# Nanobody variants against a Bifidobacterium prevent-host-death family protein

The target is a prevent-host-death family protein from Bifidobacterium.

Target sequence: MTIFQASDLAAKRTEVLQAARDGKAVIRDPQGQGLVMLPENRLQNLEQYNQWSLHLERLRRIIASGRRPSIAELGELAWLRVFDNEDLESFCEDLSDQLIACSADEDYSQLEQMIKEWKVTAGQLEDPLRKRILLHNGVDPDDFDDAKPFMEQDNVQ

Starting nanobody, numbered sequentially along the chain: DVQLVESGGGLVQPGGSLRLSCAASGFTFSDYTMGWFRQAPGKEREFIGAINKDGGSTYYAVSEKGRFTISRDNSKNTLYLQMNSLRPEDTAVYYCAASSGKSIPYLIRSPDYWGQGTLVTVSS

This is the structural model for those sequences.
């Protein structure tokens, strides 16, 4: 692997660009720091792998505890709250399989499609917490629509 | 060969109830996630709800608003749909479906097997 100097950005521009296209160009700046130039999609793939691997690890730790994850624990994955832990385990299994396949293929489009399909499914499902809240207050869920507030705000029967 | 046979459909008045059954054969029923779908004339097939392999979790479409209850009896290889407070908008052909898939998205998107359907008509 050739390490370029900062002056090579001008004097050997074609060689630096070709090294980047071939995987990465390693450049030492005037302060002696190592910098890299690489294809944009390769960086995006590494960032996607890192982000989803961390989500996967965090989800697995929560599920292994045996309790249902809270909305706060899910964070940006709060849309998963409609699934029970068995289905969350299936999500983690699918995610793990896609991370392995997408990393080997250097193409994350199928991971993105898998996530999209899980999100679409989640949007179709009734939130169990919302249903339990409505039933706890002794009101038929069919009687609730967007226009009727929670019962303590309505002083008429 | 795999068969899913729905039964229990028919004509019912608004506000009435029906219980649909889906008898399964040709595969190990307890290994499959099961679900109900319906298709009204001129509309796309619509997901109603699903139940996991052991019956421990049920999922319902947001649109169904708690009127339907899904259950299964693995000893009888049968899936059930209890429909209450029926409305004319519930008129459709009702299908059961099965997926060996690991997750509910696989059942909803691409079930392995479909039944032939049973017609439910809600009319005064």
């Amino acid at each position: 692997m050739t390490i370029f100097q900062a002056s090579d950005l001008a004097a050997k521009r074609t060689e630096v660009l070709q090294a980047a296209r071939d995987g990465k160009a390693v450049i030492r700046d005037p302060q002696g720091q190592g910098l890299v130039m690489l294809p944009e999609n390769r960086l995006q793939n590494l960032e996607q792998y890192n982000q989803w691997s961390l989500h996967l690890e965090r989800l697995r730790r929560i599920i292994a505890s045996g309790r249902r994850p809270s909305i706060a624990e899910l964070g940006e994955l709060a849309w998963l709250r409609v699934f029970d832990n068995e289905d969350l385990e299936s999500f983690c299994e699918d995610l793990s399989d896609q991370l392995i396949a997408c990393s080997a293929d250097e193409d994350y489009s199928q991971l993105e499609q898998m996530i999209k399909e899980w999100k679409v499914t989640a949007g179709q499902l009734e939130d169990p917490l919302r249903k339990r809240i409505l039933l706890h207050n002794g009101v038929d869920p069919d009687d609730f629509d967007d226009a009727k507030p929670f019962m303590e705000q309505d002083n008429v029967q | 060969d795999v068969q899913l046979v729905e039964s229990g459909g028919g004509l019912v008045q608004p506000g009435g109830s029906l219980r649909l059954s889906c008898a399964a054969s040709g595969f190990t029923f307890s290994d499959y996630t099961m679900g109900w779908f319906r298709q009204a004339p001129g509309k796309e097939r619509e997901f109603i709800g699903a139940i996991n392999k052991d019956g421990g979790s049920t999922y319902y479409a947001v649109s169904e608003k708690g009127r339907f209850t899904i259950s299964r009896d693995n000893s009888k290889n049968t899936l059930y749909l209890q429909m209450n407070s029926l409305r004319p908008e519930d008129t459709a052909v009702y299908y059961c479906a099965a997926s060996s898939g690991k997750s509910i998205p696989y059942l909803i998107r691409s079930p392995d097997y479909w039944g032939q359907g049973t017609l439910v008509t809600v009319s005064s």

All structures and binding changes described here are computed predictions, not measurements.

Trial 1. The N52H/I108S variant will presumably bind more weakly than the starting design, which serves as the reference. In the reference, Asn52 in CDR2 hydrogen-bonds to target Glu86, and Ile108 in CDR3 grazes target Thr121 and Gln124. The variant cannot be placed reliably on the target, so the cost of each substitution is unclear.

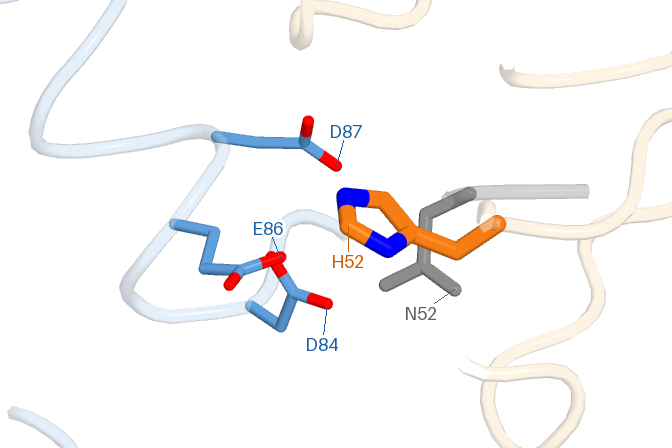
N52H near target Asp84, Glu86 and Asp87, with the old side chain gray, the new one orange and target residues blue. Dashes in these pictures mark polar contacts in a single prediction; the text follows the consensus of the predictions, so the two can differ.

Trial 2. With I104Y, the binder is predicted to hold the target more loosely. Ile104 in CDR3 lightly contacts target Asp87 and Thr121. A larger aromatic ring may fit poorly here, though the modelled complex is too uncertain to confirm it.

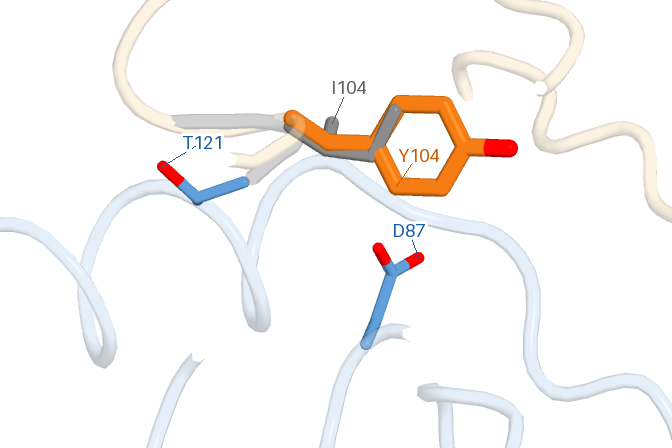
I104Y overlaid on the reference pose, with target Asp87 and Thr121.

Trial 3. For K102A/I108Y, predicted binding is lower. Lys102 in CDR3 hydrogen-bonds to target Ser90 through its backbone, which alanine could in principle also do, while tyrosine adds bulk where binder Ile108 skims the target. Without a dependable pose, the cause stays open.

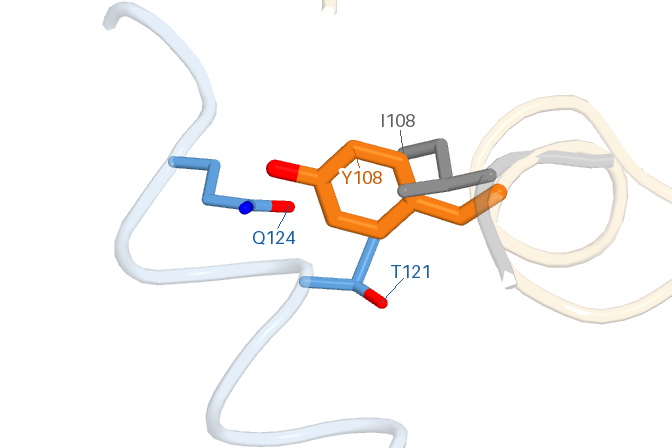
I108Y overlaid on the reference pose, with target Thr121 and Gln124.

Trial 4. The binder is modified through S57P/Y106R, and its computed affinity falls. Ser57 in CDR2 rests against and hydrogen-bonds to target Asp84, and Tyr106 in CDR3 just reaches target Asp94. Proline cannot donate a hydrogen bond and restricts the backbone, a plausible cost, but the variant's placement is unresolved and either substitution could be responsible.

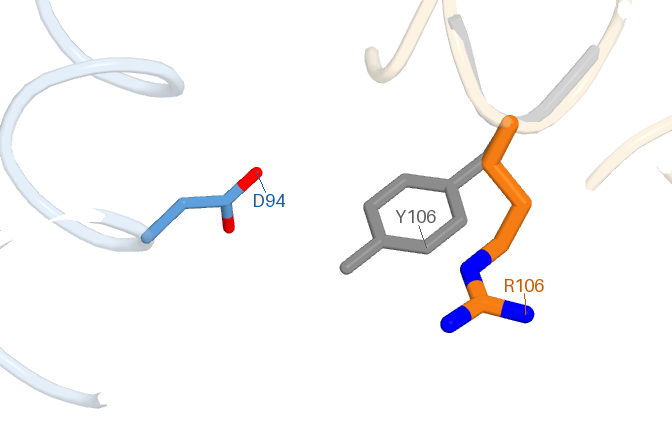
Y106R overlaid on the reference pose, with target Asp94.

Trial 5. Taken on its own, Y106F appears to disfavor binding in the prediction. It removes only the hydroxyl of a residue in marginal contact with target Asp94. So faint a contact does not readily explain the loss, and the variant has no trustworthy pose.

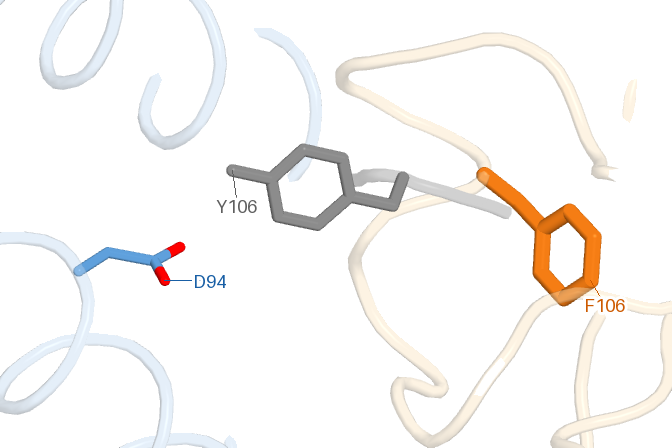
Y106F overlaid on the reference pose, with target Asp94.

Trial 6. Following S57T/I104V, the modelled complex shows improved binding, and this variant becomes the reference. Binder Thr57 keeps serine's hydrogen bond and packing with target Asp84 while adding a methyl group. The shorter Val104 still brushes target Asp87 but no longer reaches Thr121. The pose shifts, and these small contact changes do not account for the gain.

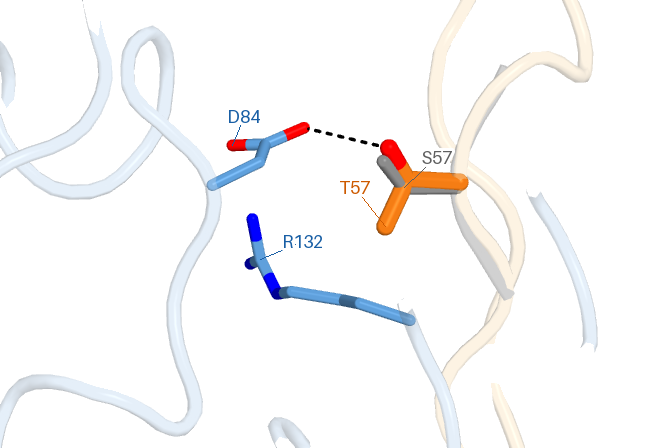
S57T with target Asp84 and Arg132, the old binder overlaid on the new pose.

Trial 7. The N52K/V104I variant is expected to bind more strongly than the reference and replaces it. Where binder Asn52 only grazed target Asp84 and Glu86, Lys52 forms salt bridges with both and with Asp87. The restored Ile104 packs against target Asp87 and hydrogen-bonds to it through its backbone as the pose adjusts. A positive charge in this acidic cluster is the likely benefit, although the lysine is not tested alone.

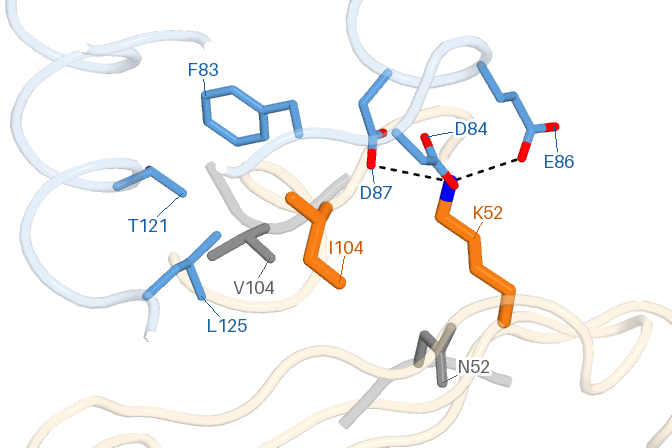
N52K/V104I with target Phe83, Asp84, Glu86 and Asp87.

Trial 8. With T57N/Y59M, the binder is predicted to attach more loosely. Tyr59 in CDR2 lies against target Phe83, Asp87 and Leu125 and hydrogen-bonds to Asp84 and Asp87, whereas methionine keeps only the Leu125 contact. Binder Asn57 also gives up threonine's hydrogen bond to target Asp84. Together they probably loosen CDR2's hold on the acidic cluster.

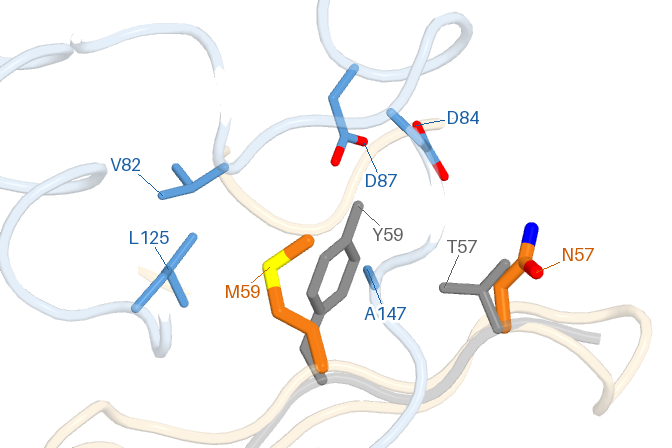
T57N/Y59M with target Asp84, Asp87 and Leu125, the old binder overlaid on the new pose.

Trial 9. For I104E/P105N, computed binding is lower. Asn105 in CDR3 retains proline's packing against target Trp118 and Thr121 and adds a hydrogen bond to Thr121. Binder Glu104 reaches target Leu125 but brings a negative charge close to Asp87. Repulsion is a reasonable explanation, though the pose also moves and other contacts change.

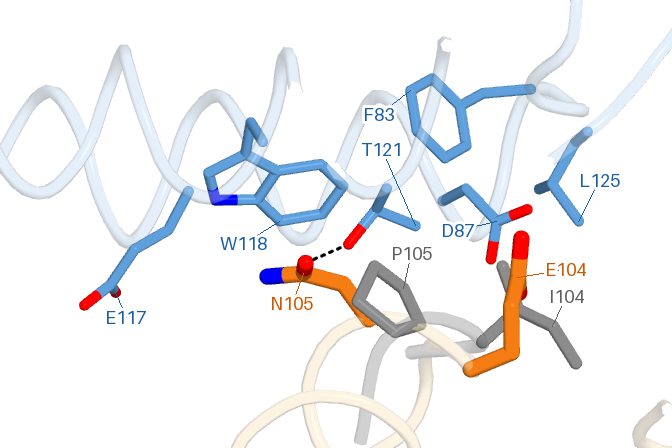
I104E/P105N with target Asp87, Trp118, Thr121 and Leu125.

Trial 10. By itself, I108W is predicted to disfavor binding strongly. Binder Ile108 sits lightly against target Thr121, Gln124 and Leu125. Tryptophan packs against Gln124 alone, the binder shifts, and framework Lys65 loses its contact with target Pro141 and its salt bridge to Asp142. The indole seems too large to fit without displacing the binder.

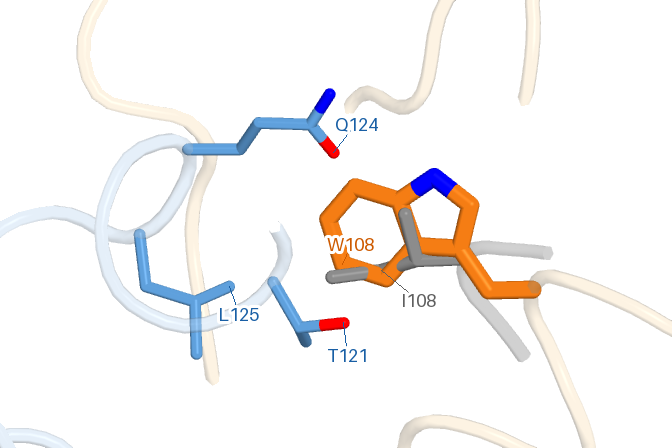
I108W with target Thr121, Gln124 and Leu125.

Trial 11. Following S103G/I108L, the modelled complex shows impaired binding. Ser103 in CDR3 leans on target Trp118, a contact that glycine loses, and binder Leu108 lacks isoleucine's light touch on target Leu125. Reduced packing and a more flexible loop may both contribute.

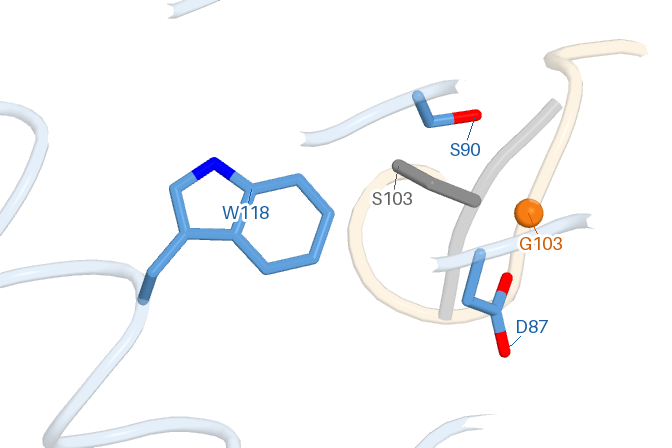
S103G with target Asp87, Ser90 and Trp118.

Trial 12. The P105F variant is expected to bind more strongly and becomes the reference. Binder Phe105 keeps proline's contacts with target Trp118 and Thr121 and extends to Glu117, suggesting that the broad ring covers this helical surface better. In the shifted pose, binder Tyr106 hydrogen-bonds to target Asp94 and binder Ile108 settles against target Thr121. These gains apparently outweigh the loss, in CDR2, of Thr57's hydrogen bond and some of Tyr59's packing.

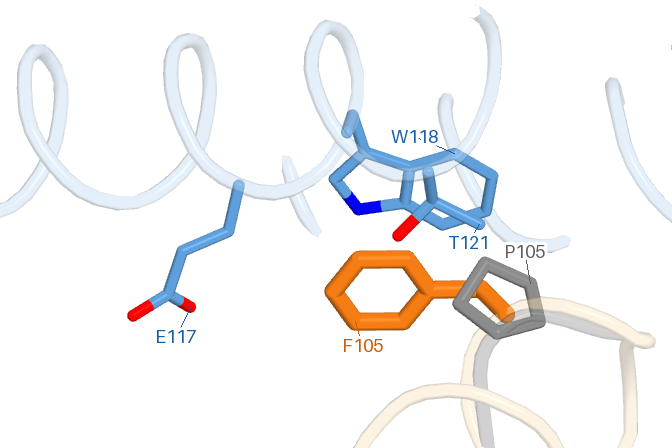
P105F with target Glu117, Trp118 and Thr121.

Trial 13. With S103I/Y106L, the predicted hold on the target is looser. Binder Ile103 adds packing against target Phe83 and a backbone hydrogen bond to Asp87, but its neighbor Ile104 loses those same interactions. Binder Leu106 has no lasting contact to replace tyrosine's bond to target Asp94. The loop appears to trade contacts more than add them.

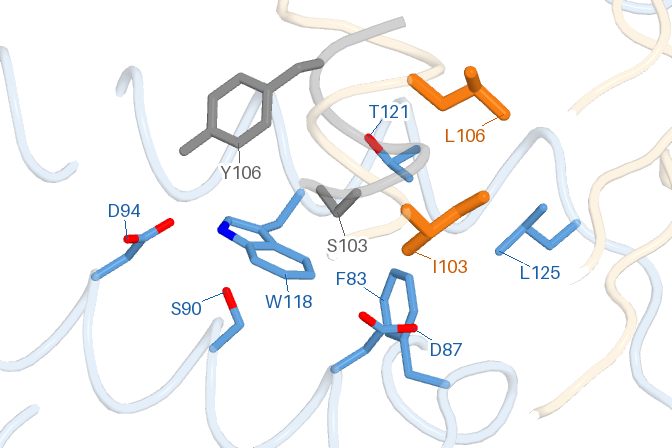
S103I/Y106L with target Phe83, Asp87, Ser90 and Asp94.

Trial 14. The binder is altered by K52N/F105L, and its predicted affinity falls. Asn52 cannot form lysine's salt bridges to target Asp84, Glu86 and Asp87. Binder Leu105 still meets target Trp118 and Thr121 but falls short of Glu117. Both losses plausibly matter, and their shares cannot be separated.

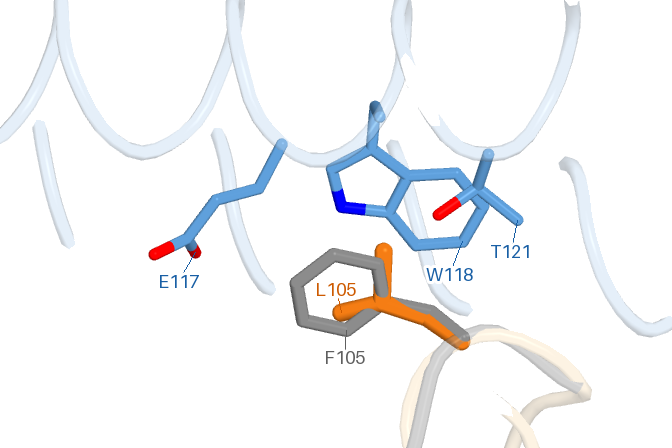
F105L with target Glu117, Trp118 and Thr121, the old binder overlaid on the new pose.

Trial 15. Taken alone, I104R appears to disfavor binding sharply in the model. Arginine gains a salt bridge to target Asp87, a hydrogen bond to the Val82 backbone and contact with Leu125, but gives up isoleucine's packing against Phe83 and Asp87. Binder Tyr59 meanwhile loses hydrogen bonds to target Asp87 and the Asp84 backbone, along with its Leu125 contact. Despite its complementary charge, the long side chain probably disrupts the surrounding interface.

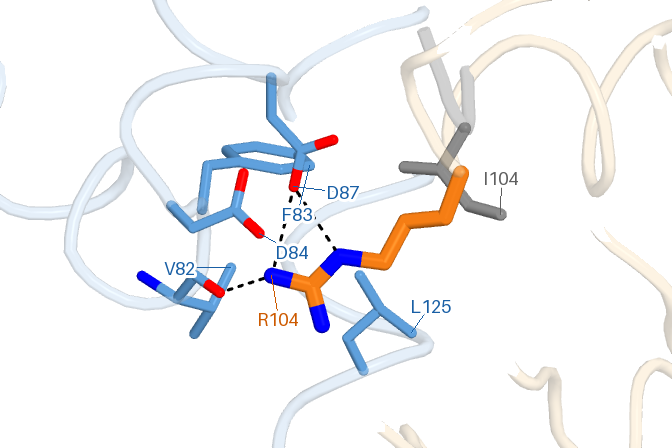
I104R with target Val82, Phe83, Asp84, Asp87 and Leu125.

Trial 16. Following Y59F/Y106R, predicted binding is about unchanged, and the reference stays. Binder Phe59 loses tyrosine's hydrogen bonds but lies against target Asp84 and Leu125. Binder Arg106 makes no stable contact, so the bond to target Asp94 disappears. Unless the substitutions offset each other, these hydrogen bonds seem dispensable in this background, and the ring at binder position 59 may matter more than its hydroxyl.

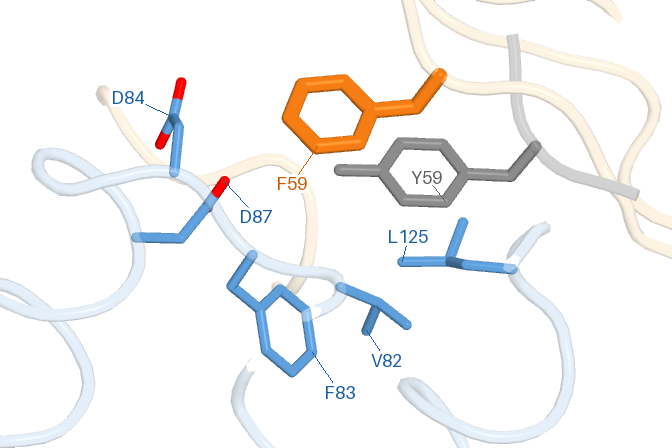
Y59F with target Phe83, Asp84, Asp87 and Leu125.

Trial 17. The S103H/I108W variant is expected to bind far more weakly than the reference. Binder His103 keeps the contact with target Asp87, adds Ser90 and Trp118, and hydrogen-bonds to Asp94. Binder Trp108, however, exchanges packing against target Thr121 and Leu125 for Gln124, and binder Phe105 also leaves Thr121. Given its large effect alone in trial 10, tryptophan is the likelier cause.

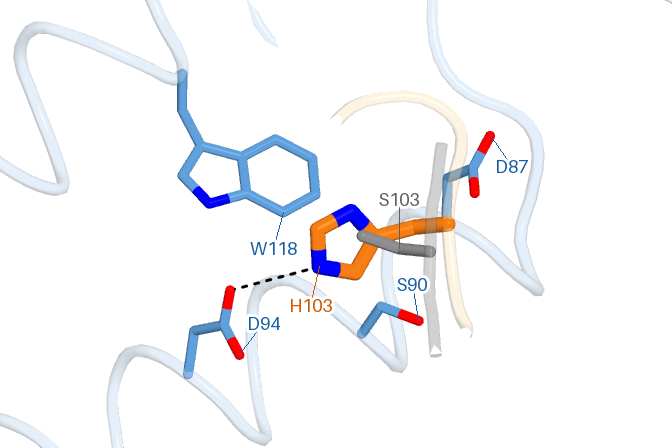
S103H with target Asp87, Ser90, Asp94 and Trp118.

Trial 18. With G56Y/R109M, the binder is predicted to bind much like the reference, which is retained. Gly56 in CDR2 grazes target Lys148, and tyrosine finds no consistent partner there. Met109 in CDR3 keeps arginine's packing against target Glu117 without the salt bridge, suggesting that this charge pair contributes little.

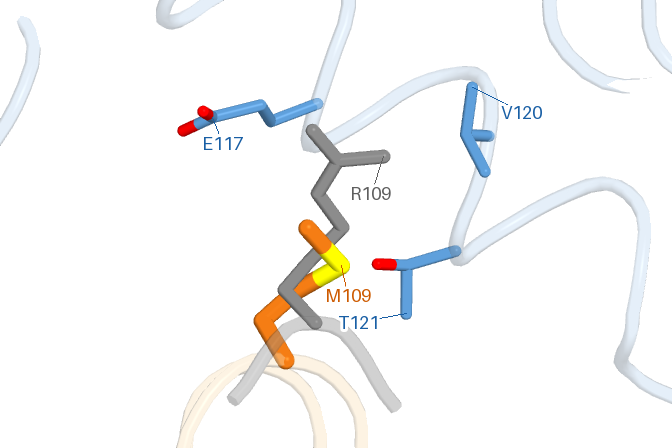
R109M with target Glu117, Val120 and Thr121.

The best design overall is the trial 12 variant, which carries N52K/S57T/P105F. It is predicted to bind far better than the starting design, and its interface is modelled with moderate confidence.

Final sequence: DVQLVESGGGLVQPGGSLRLSCAASGFTFSDYTMGWFRQAPGKEREFIGAIKKDGGTTYYAVSEKGRFTISRDNSKNTLYLQMNSLRPEDTAVYYCAASSGKSIFYLIRSPDYWGQGTLVTVSS

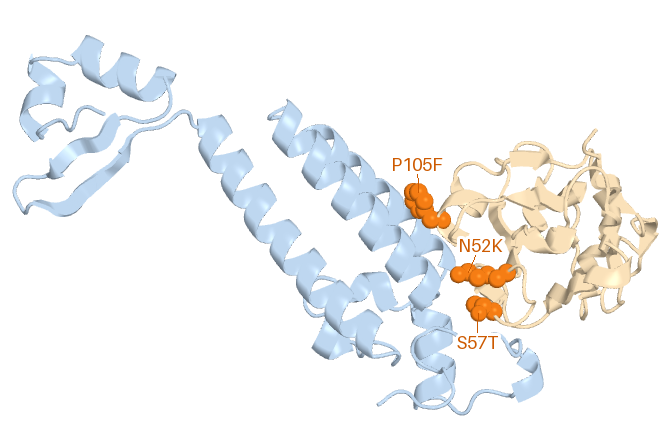
The final complex, with the target pale blue, the binder pale orange and the N52K/S57T/P105F side chains as orange spheres.

The predictions favor a binder that engages both the target's acidic cluster of Asp84, Glu86 and Asp87 and its helical surface from Glu117 to Leu125. Facing the cluster, they favor lysine at binder position 52 for salt bridges, a small polar residue such as threonine at 57, an aromatic ring at 59 and a compact, branched hydrophobic residue such as isoleucine at 104. The preferences at 52, 57 and 59 are inferred from paired substitutions. Facing the helix, they favor phenylalanine at binder position 105, the only gain isolated by a single substitution, and isoleucine at 108. Framework Phe47 and Val62 also rest against target Leu125 but are not varied.

The clearest things to avoid are tryptophan at binder position 108 and arginine at 104. Tyrosine at 104 is also disfavored, as is probably a negative charge beside target Asp87. Binder Tyr106 is the safer choice at its position, though the evidence is mixed, and the salt bridge from binder Arg109 seems expendable. Positive charge appears to help against this acidic surface only where it fits without disturbing the packing around it.